The binder covers a helical face of its target, a DUF6965 domain-containing protein from an unclassified Bacteroides, along with the neighbouring loops and short strands. This surface mixes leucines and a phenylalanine with polar and charged side chains. The binder is an antibody Fv, with VH and VL each numbered sequentially.

Target: MEYKDNYTLDEVKELVDWFKGKELPKAMRIDESTYSSNLPLTVESLCLQALLHYENATFNNSIRLLYKIRENLEKAD

Starting design: VH: QVQLLQSGAELVRPGASVTLSCKASGYTFTDYKMHWVKQTPVRGLDWIGAFDPQSGNTASNQKVKGRAILTADKSSSTAYMELRSLTSEDSAVYYCTREGFLSSFGVWGTGTTVTVSS VL: DVLMTQTPLSLPVSLGGQASISCRSSQSLLYRGGINFLEWYLQKPGQSPKLLIYKAKLRESGVPDRFSGSGSGTDFTLKISRVETEDLGVYYCFQDFKLPYTFGGGTKLEIK

Co-folded model of the target and the binder:
Amino acid sequence: MEYKDNYTLDEVKELVDWFKGKELPKAMRIDESTYSSNLPLTVESLCLQALLHYENATFNNSIRLLYKIRENLEKAD
Amino acid sequence: QVQLLQSGAELVRPGASVTLSCKASGYTFTDYKMHWVKQTPVRGLDWIGAFDPQSGNTASNQKVKGRAILTADKSSSTAYMELRSLTSEDSAVYYCTREGFLSSFGVWGTGTTVTVSS
Amino acid sequence: DVLMTQTPLSLPVSLGGQASISCRSSQSLLYRGGINFLEWYLQKPGQSPKLLIYKAKLRESGVPDRFSGSGSGTDFTLKISRVETEDLGVYYCFQDFKLPYTFGGGTKLEIK
């Protein structure tokens, strides 16, 4: 997947909506350096961080990590 | 594991510039943003700015606007900070630190001491 | 800018005792879903800082459960039970809610 740093608010809202109501595994290795032992909390936190970017111009990797998690979930299906 | 190895101590004169390096290992360099943090005994920790190795985008503290230039070399997985027009107030330890997945400063570099002496 | 004020500046404690460090922000750090964008760091003597707590109350991997973060909005507390020599150093609170990101002034934890 090709990642970008300039997602629109609508793209982020769509990504956040994709995670709503999902039954998530308890834990996930997101990439080589990142492991979540509480994936539901991780996803909730990343979704809120991604939305906060548009309100406060924060500088974080939430959107990329959400796409990695989604990609991992889709492979497991 | 993730490691950030910083360049050695610098002794520089007022008005000069210095470039600090931060060699990253243990992860895909372009997947995570890199921050720089200044430390002095009086003020403690101050956030300088951040650089995204994938997009080239930056965010920086207005206190250092125009004097701190953040860059990276993807081929060597190395982040750089150039500090220009140095004064004695720039004498500090400077850390590079990689963002965590839910935190701003998940992994810290070894620190580089910069001494600006007249 | 969000001003972060820590108290006390110096906190003497007995080994095995409890420590409580306060951090107050000039603006609320509370976002939707009850999430506070507040972190705690420890710098031990001669070492780089280390993350202890993120989102006000979540412990980083490998951090003992005798460290606990609490608070919301503008008032936050780090509590350390059964203080050990490994806990000595300077504690900093930090906000990543709004740019520029800012630290508190630090609290030095030391033995009585």

All structures and binding effects here are computed, and none is measured. Each candidate is built on, and compared with, the reference: the best design so far. Binder residues carry VH or VL, and unprefixed residues belong to the target.

## Candidate 1: VH E99Y

VH E99Y, in CDR-H3, appears highly detrimental to predicted binding. The glutamate lies against N61 and hydrogen-bonds to its backbone. Tyrosine rests on F59 and N60 and reaches N61 through its own backbone. Nearby contacts rearrange, with VH K33 losing its packing against N60, so the ring may crowd this polar loop.

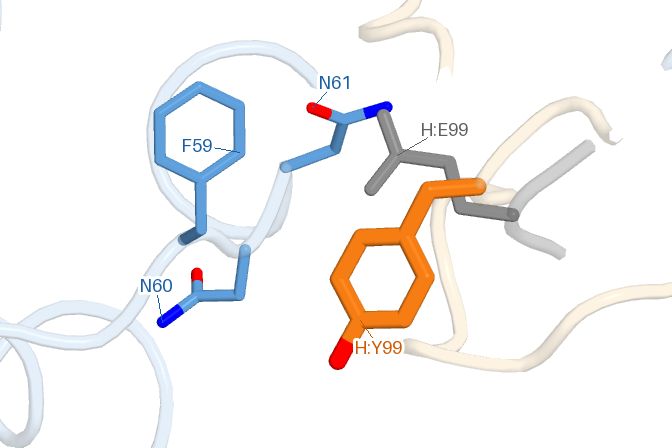
VH E99Y beside target F59, N60 and N61, with the old side chain gray, the new one orange and target residues blue. Each close-up shows one of several predicted models, with close polar atoms joined by dashes; the discussion ignores those that don't recur across predictions.

## Candidate 2: VL R32S and VL Y101L

With VL R32S and VL Y101L, binding is expected to stay about level with the reference. Serine, in CDR-L1, gives up a salt bridge with E55 and only grazes L48. Leucine, in CDR-L3, loses the tyrosine's contact with T58 and its hydrogen bond to the F59 backbone. Neither original side chain seems essential here.

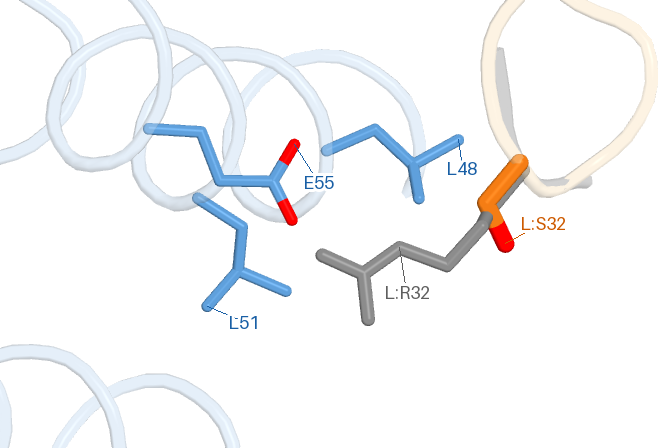
VL R32S with target L48, L51 and E55.

## Candidate 3: VH D52Y

Relative to the reference, VH D52Y greatly weakens the modelled association. This CDR-H2 aspartate forms a salt bridge with R64, whereas tyrosine only brushes D5 and R64. The binder shifts, losing the VH Q54 hydrogen bond to R64 and the VH D31 salt bridge with K68. A compact acid probably anchors this region.

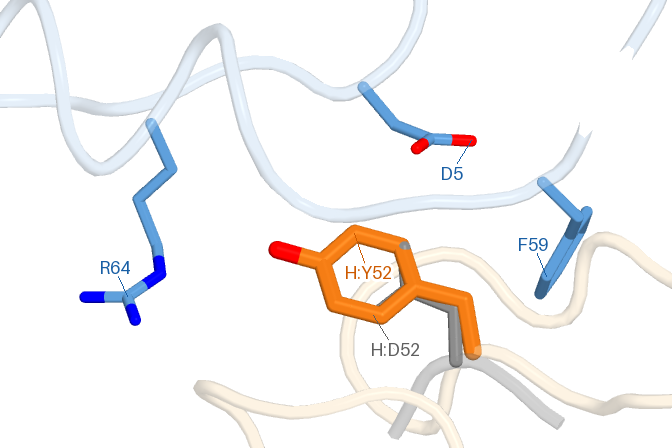
VH D52Y with target D5, F59 and R64.

## Candidate 4: VH G26A and VH R98Y

The VH G26A, VH R98Y variant is predicted to bind far less tightly than the reference. The CDR-H1 glycine only skims S33, while the CDR-H3 arginine hydrogen-bonds to it. Neither replacement keeps a lasting contact, and VH Y32 lets go of the target's D31. The strand edge seems disturbed, though either edit could be responsible.

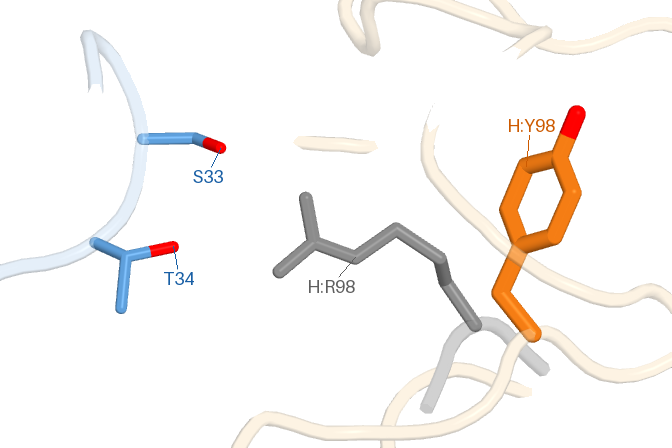
VH R98Y with target S33 and T34.

## Candidate 5: VL F97E

VL F97E makes for a much worse binder in the prediction. The CDR-L3 phenylalanine lies against L52, and its backbone hydrogen-bonds to N56. With glutamate, the binder cannot be placed reliably, so its new contacts are unknown. Burying a charge against a leucine is a plausible cost.

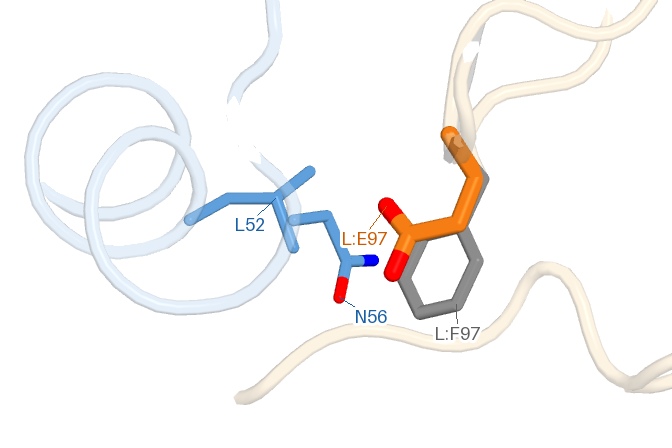
VL F97E, laid onto the earlier design's pose, with target L52 and N56.

## Candidate 6: VL R32Y

Next is VL R32Y, and the predicted call is little change in binding. The salt bridge with E55 gives way to glancing contact with L48 and E55. As in candidate 2, the bridge seems dispensable, perhaps because water competes well for both charges.

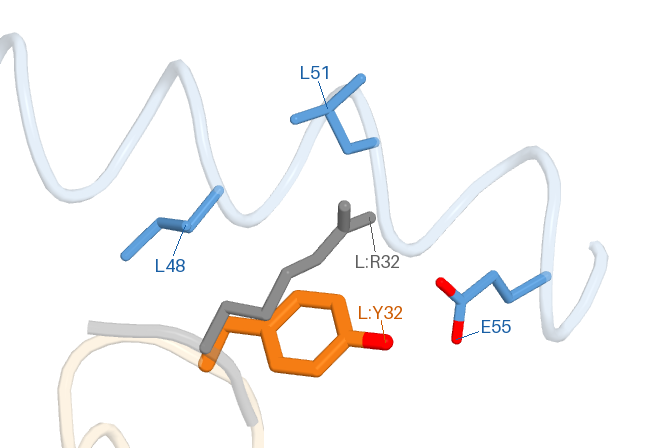
VL R32Y with target L48, L51 and E55.

## Candidate 7: VH Y27S and VL F97M

Together, VH Y27S and VL F97M appear detrimental to predicted binding. In CDR-H1, serine trades a faint touch on S33 for hydrogen bonds to E32. Methionine still meets L52, but the backbone bond to N56 goes, as does the VL L99 contact with A57. A flexible chain may brace CDR-L3 less well than a ring, although the two edits are not separated.

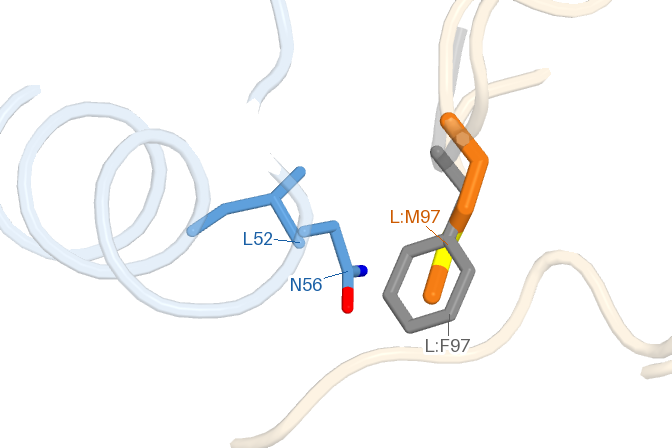
VL F97M with target L52 and N56.

## Candidate 8: VL F97A

With VL F97A, binding is expected to fall far below the reference. Alanine loses L52 and the hydrogen bond to N56, making only marginal contact with N56 and T58. VL Y31 also comes away from L48 and E55. The phenylalanine therefore seems both to cover L52 and to support the neighbouring loop.

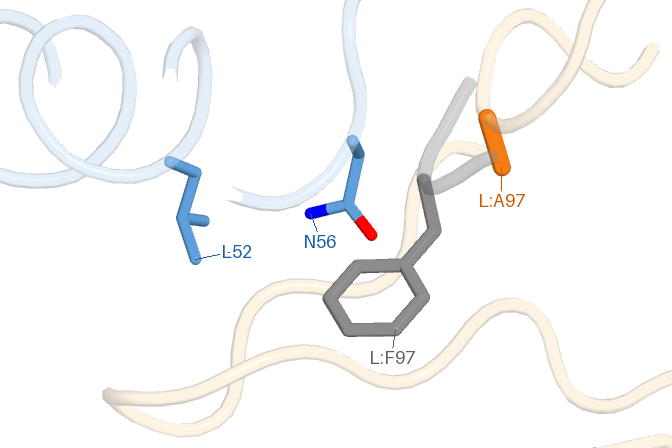
VL F97A with target L52 and N56.

## Candidate 9: VL Y31T and VL G33A

Relative to the reference, VL Y31T with VL G33A sharply weakens the modelled association. The CDR-L1 tyrosine spans L48, L52 and E55, hydrogen-bonding to E55 and the L52 backbone. Threonine keeps only the packing against L52, while alanine meets L48 more fully than glycine does. CDR-L3 also loses contacts with N56 and A57. The missing ring is the likelier cause, but is not tested alone.

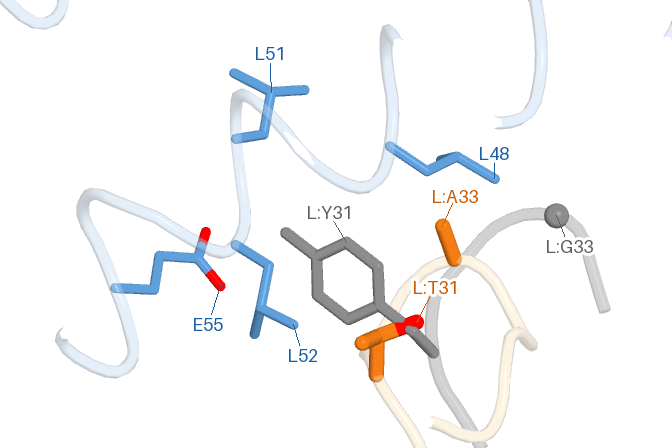
VL Y31T and VL G33A with target L48, L51, L52 and E55.

## Candidate 10: VH F101K and VL Y101W

The VH F101K, VL Y101W variant is predicted to bind far less tightly than the reference. The CDR-H3 phenylalanine sits against T34, S36 and T42, and the tyrosine meets T58 and F59. No trustworthy complex emerges after the edits. A buried lysine charge or an oversized tryptophan could each explain this.

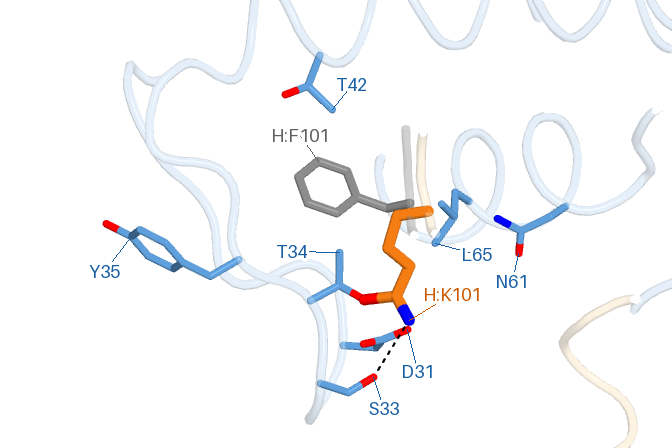
VH F101K with target D31, S33, T34, Y35, T42, N61 and L65.

## Candidate 11: VH Y32W and VH A59I

VH Y32W with VH A59I makes for an essentially unchanged binder in the prediction. In CDR-H1, tryptophan gives up hydrogen bonds to D31 and T34, keeps L65 and adds N61. In CDR-H2, isoleucine meets F59 as alanine does. VH R98 loses its bond to S33, so added packing may be offsetting lost polar contacts.

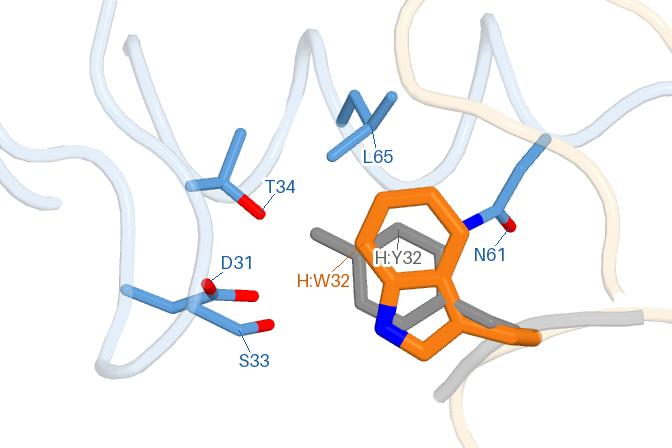
VH Y32W with target D31, S33, T34, N61 and L65.

## Candidate 12: VH R98K and VL Y31M

For VH R98K with VL Y31M, the predicted call is reduced binding. Lysine loses the arginine's hydrogen bond to S33. Methionine covers L51, L52 and E55 but cannot reproduce the tyrosine's hydrogen bonds, and VH Q54 loses its bond to R64. Keeping charge and hydrophobic character is apparently not enough, though the blame cannot be divided.

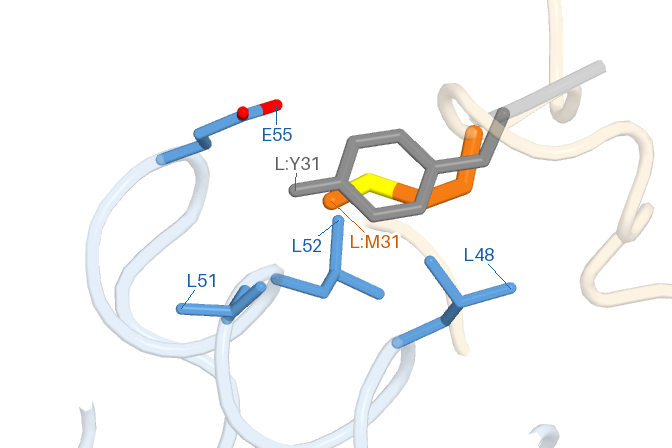
VL Y31M with target L48, L51, L52 and E55.

## Candidate 13: VL R32Y and VL G33V

Together, VL R32Y and VL G33V appear beneficial to predicted binding, and both are carried forward in the new reference. Tyrosine again gives up the E55 salt bridge. Valine makes no persistent target contact where glycine grazes L48, but VL Y31 now also reaches L51. Since VL R32Y alone is neutral, the gain seems to need the valine, possibly in partnership with the tyrosine. It may restrain the loop, but the contacts do not settle this.

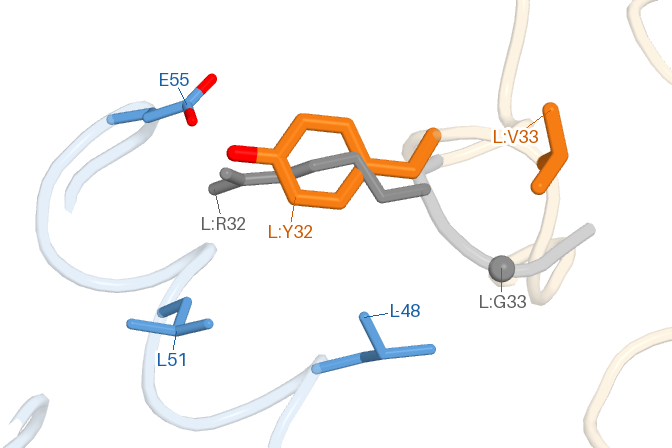
VL R32Y and VL G33V with target L48, L51 and E55.

## Candidate 14: VH Q54E and VL Y101F

With VH Q54E and VL Y101F, binding is expected to decrease relative to the reference. The CDR-H2 glutamate stays against R64 but loses the hydrogen bond, forming no salt bridge despite its charge. Phenylalanine lies against T58 and F59, without the hydroxyl that bonds to the F59 backbone. CDR-H2 also loses packing against D5 and F59. Candidate 2 tolerates losing that hydroxyl, which tentatively points to the glutamate.

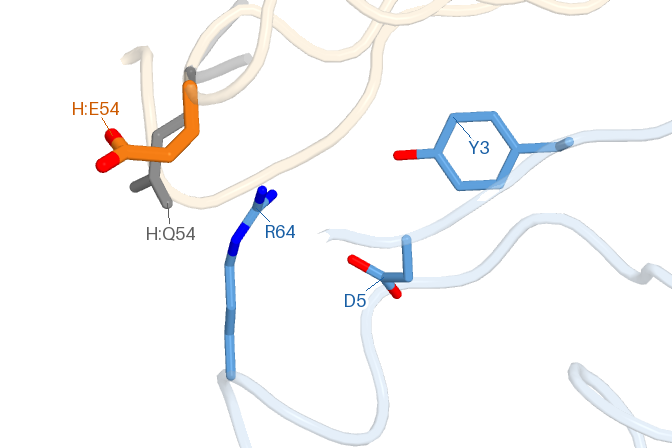
VH Q54E with target Y3, D5 and R64.

## Candidate 15: VH K33F and VL Y31N

Relative to the reference, VH K33F with VL Y31N greatly weakens the modelled association. The CDR-H1 lysine lies along F59 and N60 and bonds to the N60 backbone, which a phenylalanine side chain cannot do. Asparagine is probably too small and polar to replace tyrosine over L48, L51 and L52. The variant's placement is too uncertain to show which edit matters more.

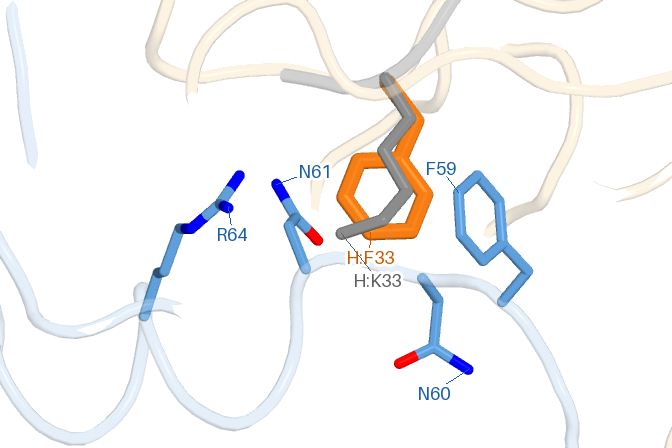
VH K33F, laid onto the earlier design's pose, with target F59, N60, N61 and R64.

## Candidate 16: VH L102F and VL Y31L

The VH L102F, VL Y31L variant is predicted to bind far less tightly than the reference. The original CDR-H3 leucine fits against S45 and L46, where a ring may be too bulky. In VL, leucine cannot supply the tyrosine's hydrogen bond to E55. No reliable binding arrangement is found, so both explanations remain tentative.

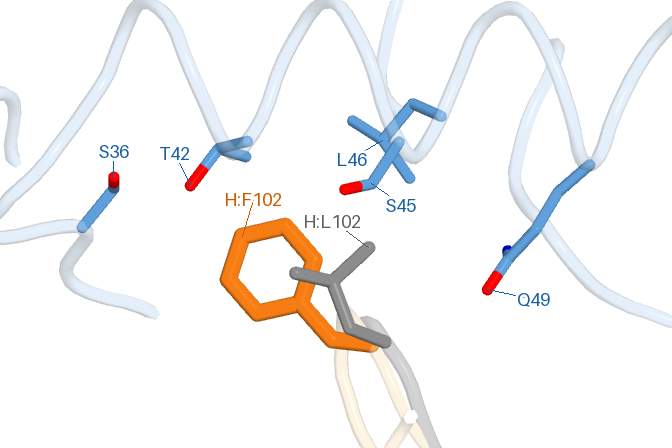
VH L102F, laid onto the earlier design's pose, with target S36, T42, S45, L46 and Q49.

## Candidate 17: VH F101A

VH F101A makes for a better binder in the prediction and is carried into the new reference. The ring's packing against T34 and T42 gives way to faint contacts with T34, L46 and L65. Meanwhile, the backbones of VH D31 and VH K33 gain hydrogen bonds to R64 and N61, respectively. Removing bulk may let CDR-H1 settle closer: a side chain can touch the target and still be in the way.

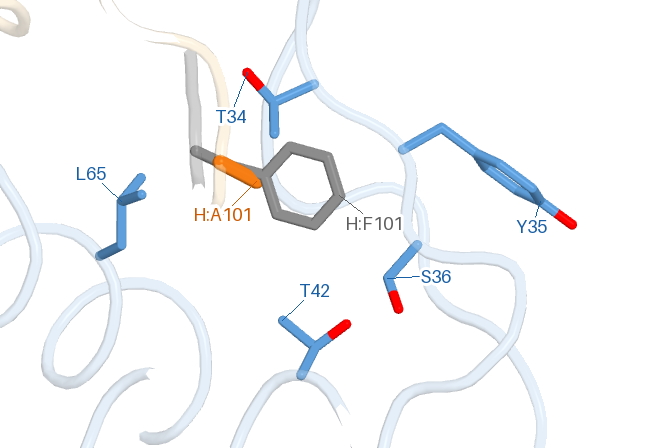
VH F101A with target T34, Y35, S36, T42 and L65.

## Candidate 18: VH K33Y

For VH K33Y, the predicted call is little change, so the reference stands. Tyrosine keeps the contacts with F59 and N60, including the bond to the N60 backbone, and removes a positive charge near R64. VH D31 trades a backbone bond to R64 for one to N61. The exchanges seem to balance, suggesting that the lysine's charge is unnecessary.

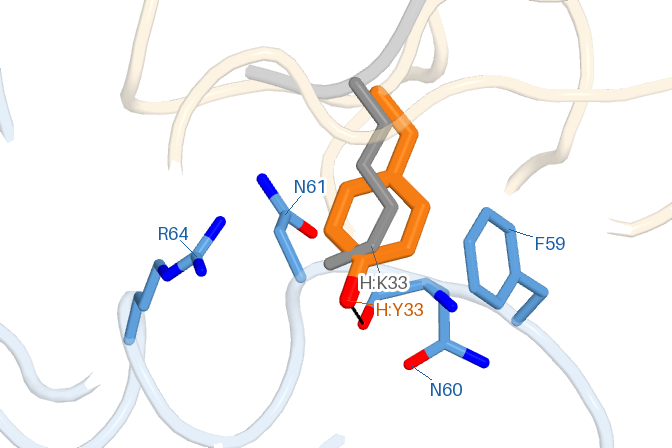
VH K33Y with target F59, N60, N61 and R64.

## What the target asks of a binder

The best design overall is candidate 17, carrying VL R32Y, VL G33V and VH F101A. It is predicted to bind far better than the start, with a confidently modelled interface.

Final design: VH: QVQLLQSGAELVRPGASVTLSCKASGYTFTDYKMHWVKQTPVRGLDWIGAFDPQSGNTASNQKVKGRAILTADKSSSTAYMELRSLTSEDSAVYYCTREGALSSFGVWGTGTTVTVSS VL: DVLMTQTPLSLPVSLGGQASISCRSSQSLLYYVGINFLEWYLQKPGQSPKLLIYKAKLRESGVPDRFSGSGSGTDFTLKISRVETEDLGVYYCFQDFKLPYTFGGGTKLEIK

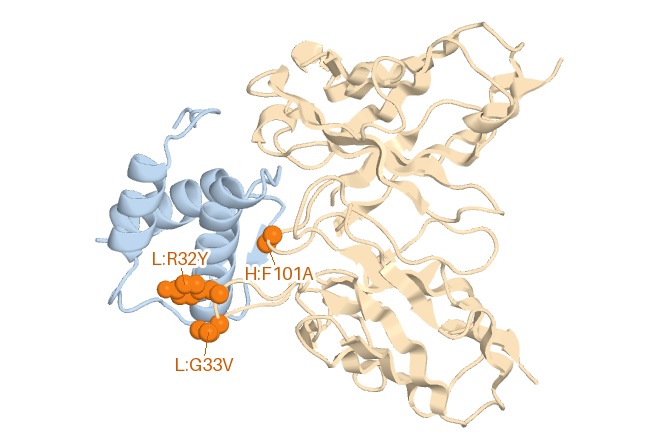
The whole final complex, with the target pale blue, the binder pale orange and side chains that differ from the start as orange spheres.

The predictions favor aromatic cover for the helix bearing L48, L51 and L52. Phenylalanine suits VL 97, and tyrosine suits VL 31, where it also bonds to E55. Every candidate replacing either fares worse, although VL Y31 is only ever changed alongside another edit. Beside them, tyrosine at VL 32 with valine at VL 33 is favored, and a salt bridge to E55 is optional.

Around N61 and R64, the predictions favor the acids VH E99 and VH D52. With less certainty, they also support VH Q54 at R64, VH R98 at S33 and VH L102 against S45 and L46. VH 33 accepts lysine or tyrosine, both able to bond to the N60 backbone. At VH 101, facing T34, a small alanine is preferred to phenylalanine.

The changes to avoid, by these predictions, are a charged or tiny residue at VL 97, loss of the VL 31 ring, and bulky tyrosines in place of the acids at VH 52 and VH 99.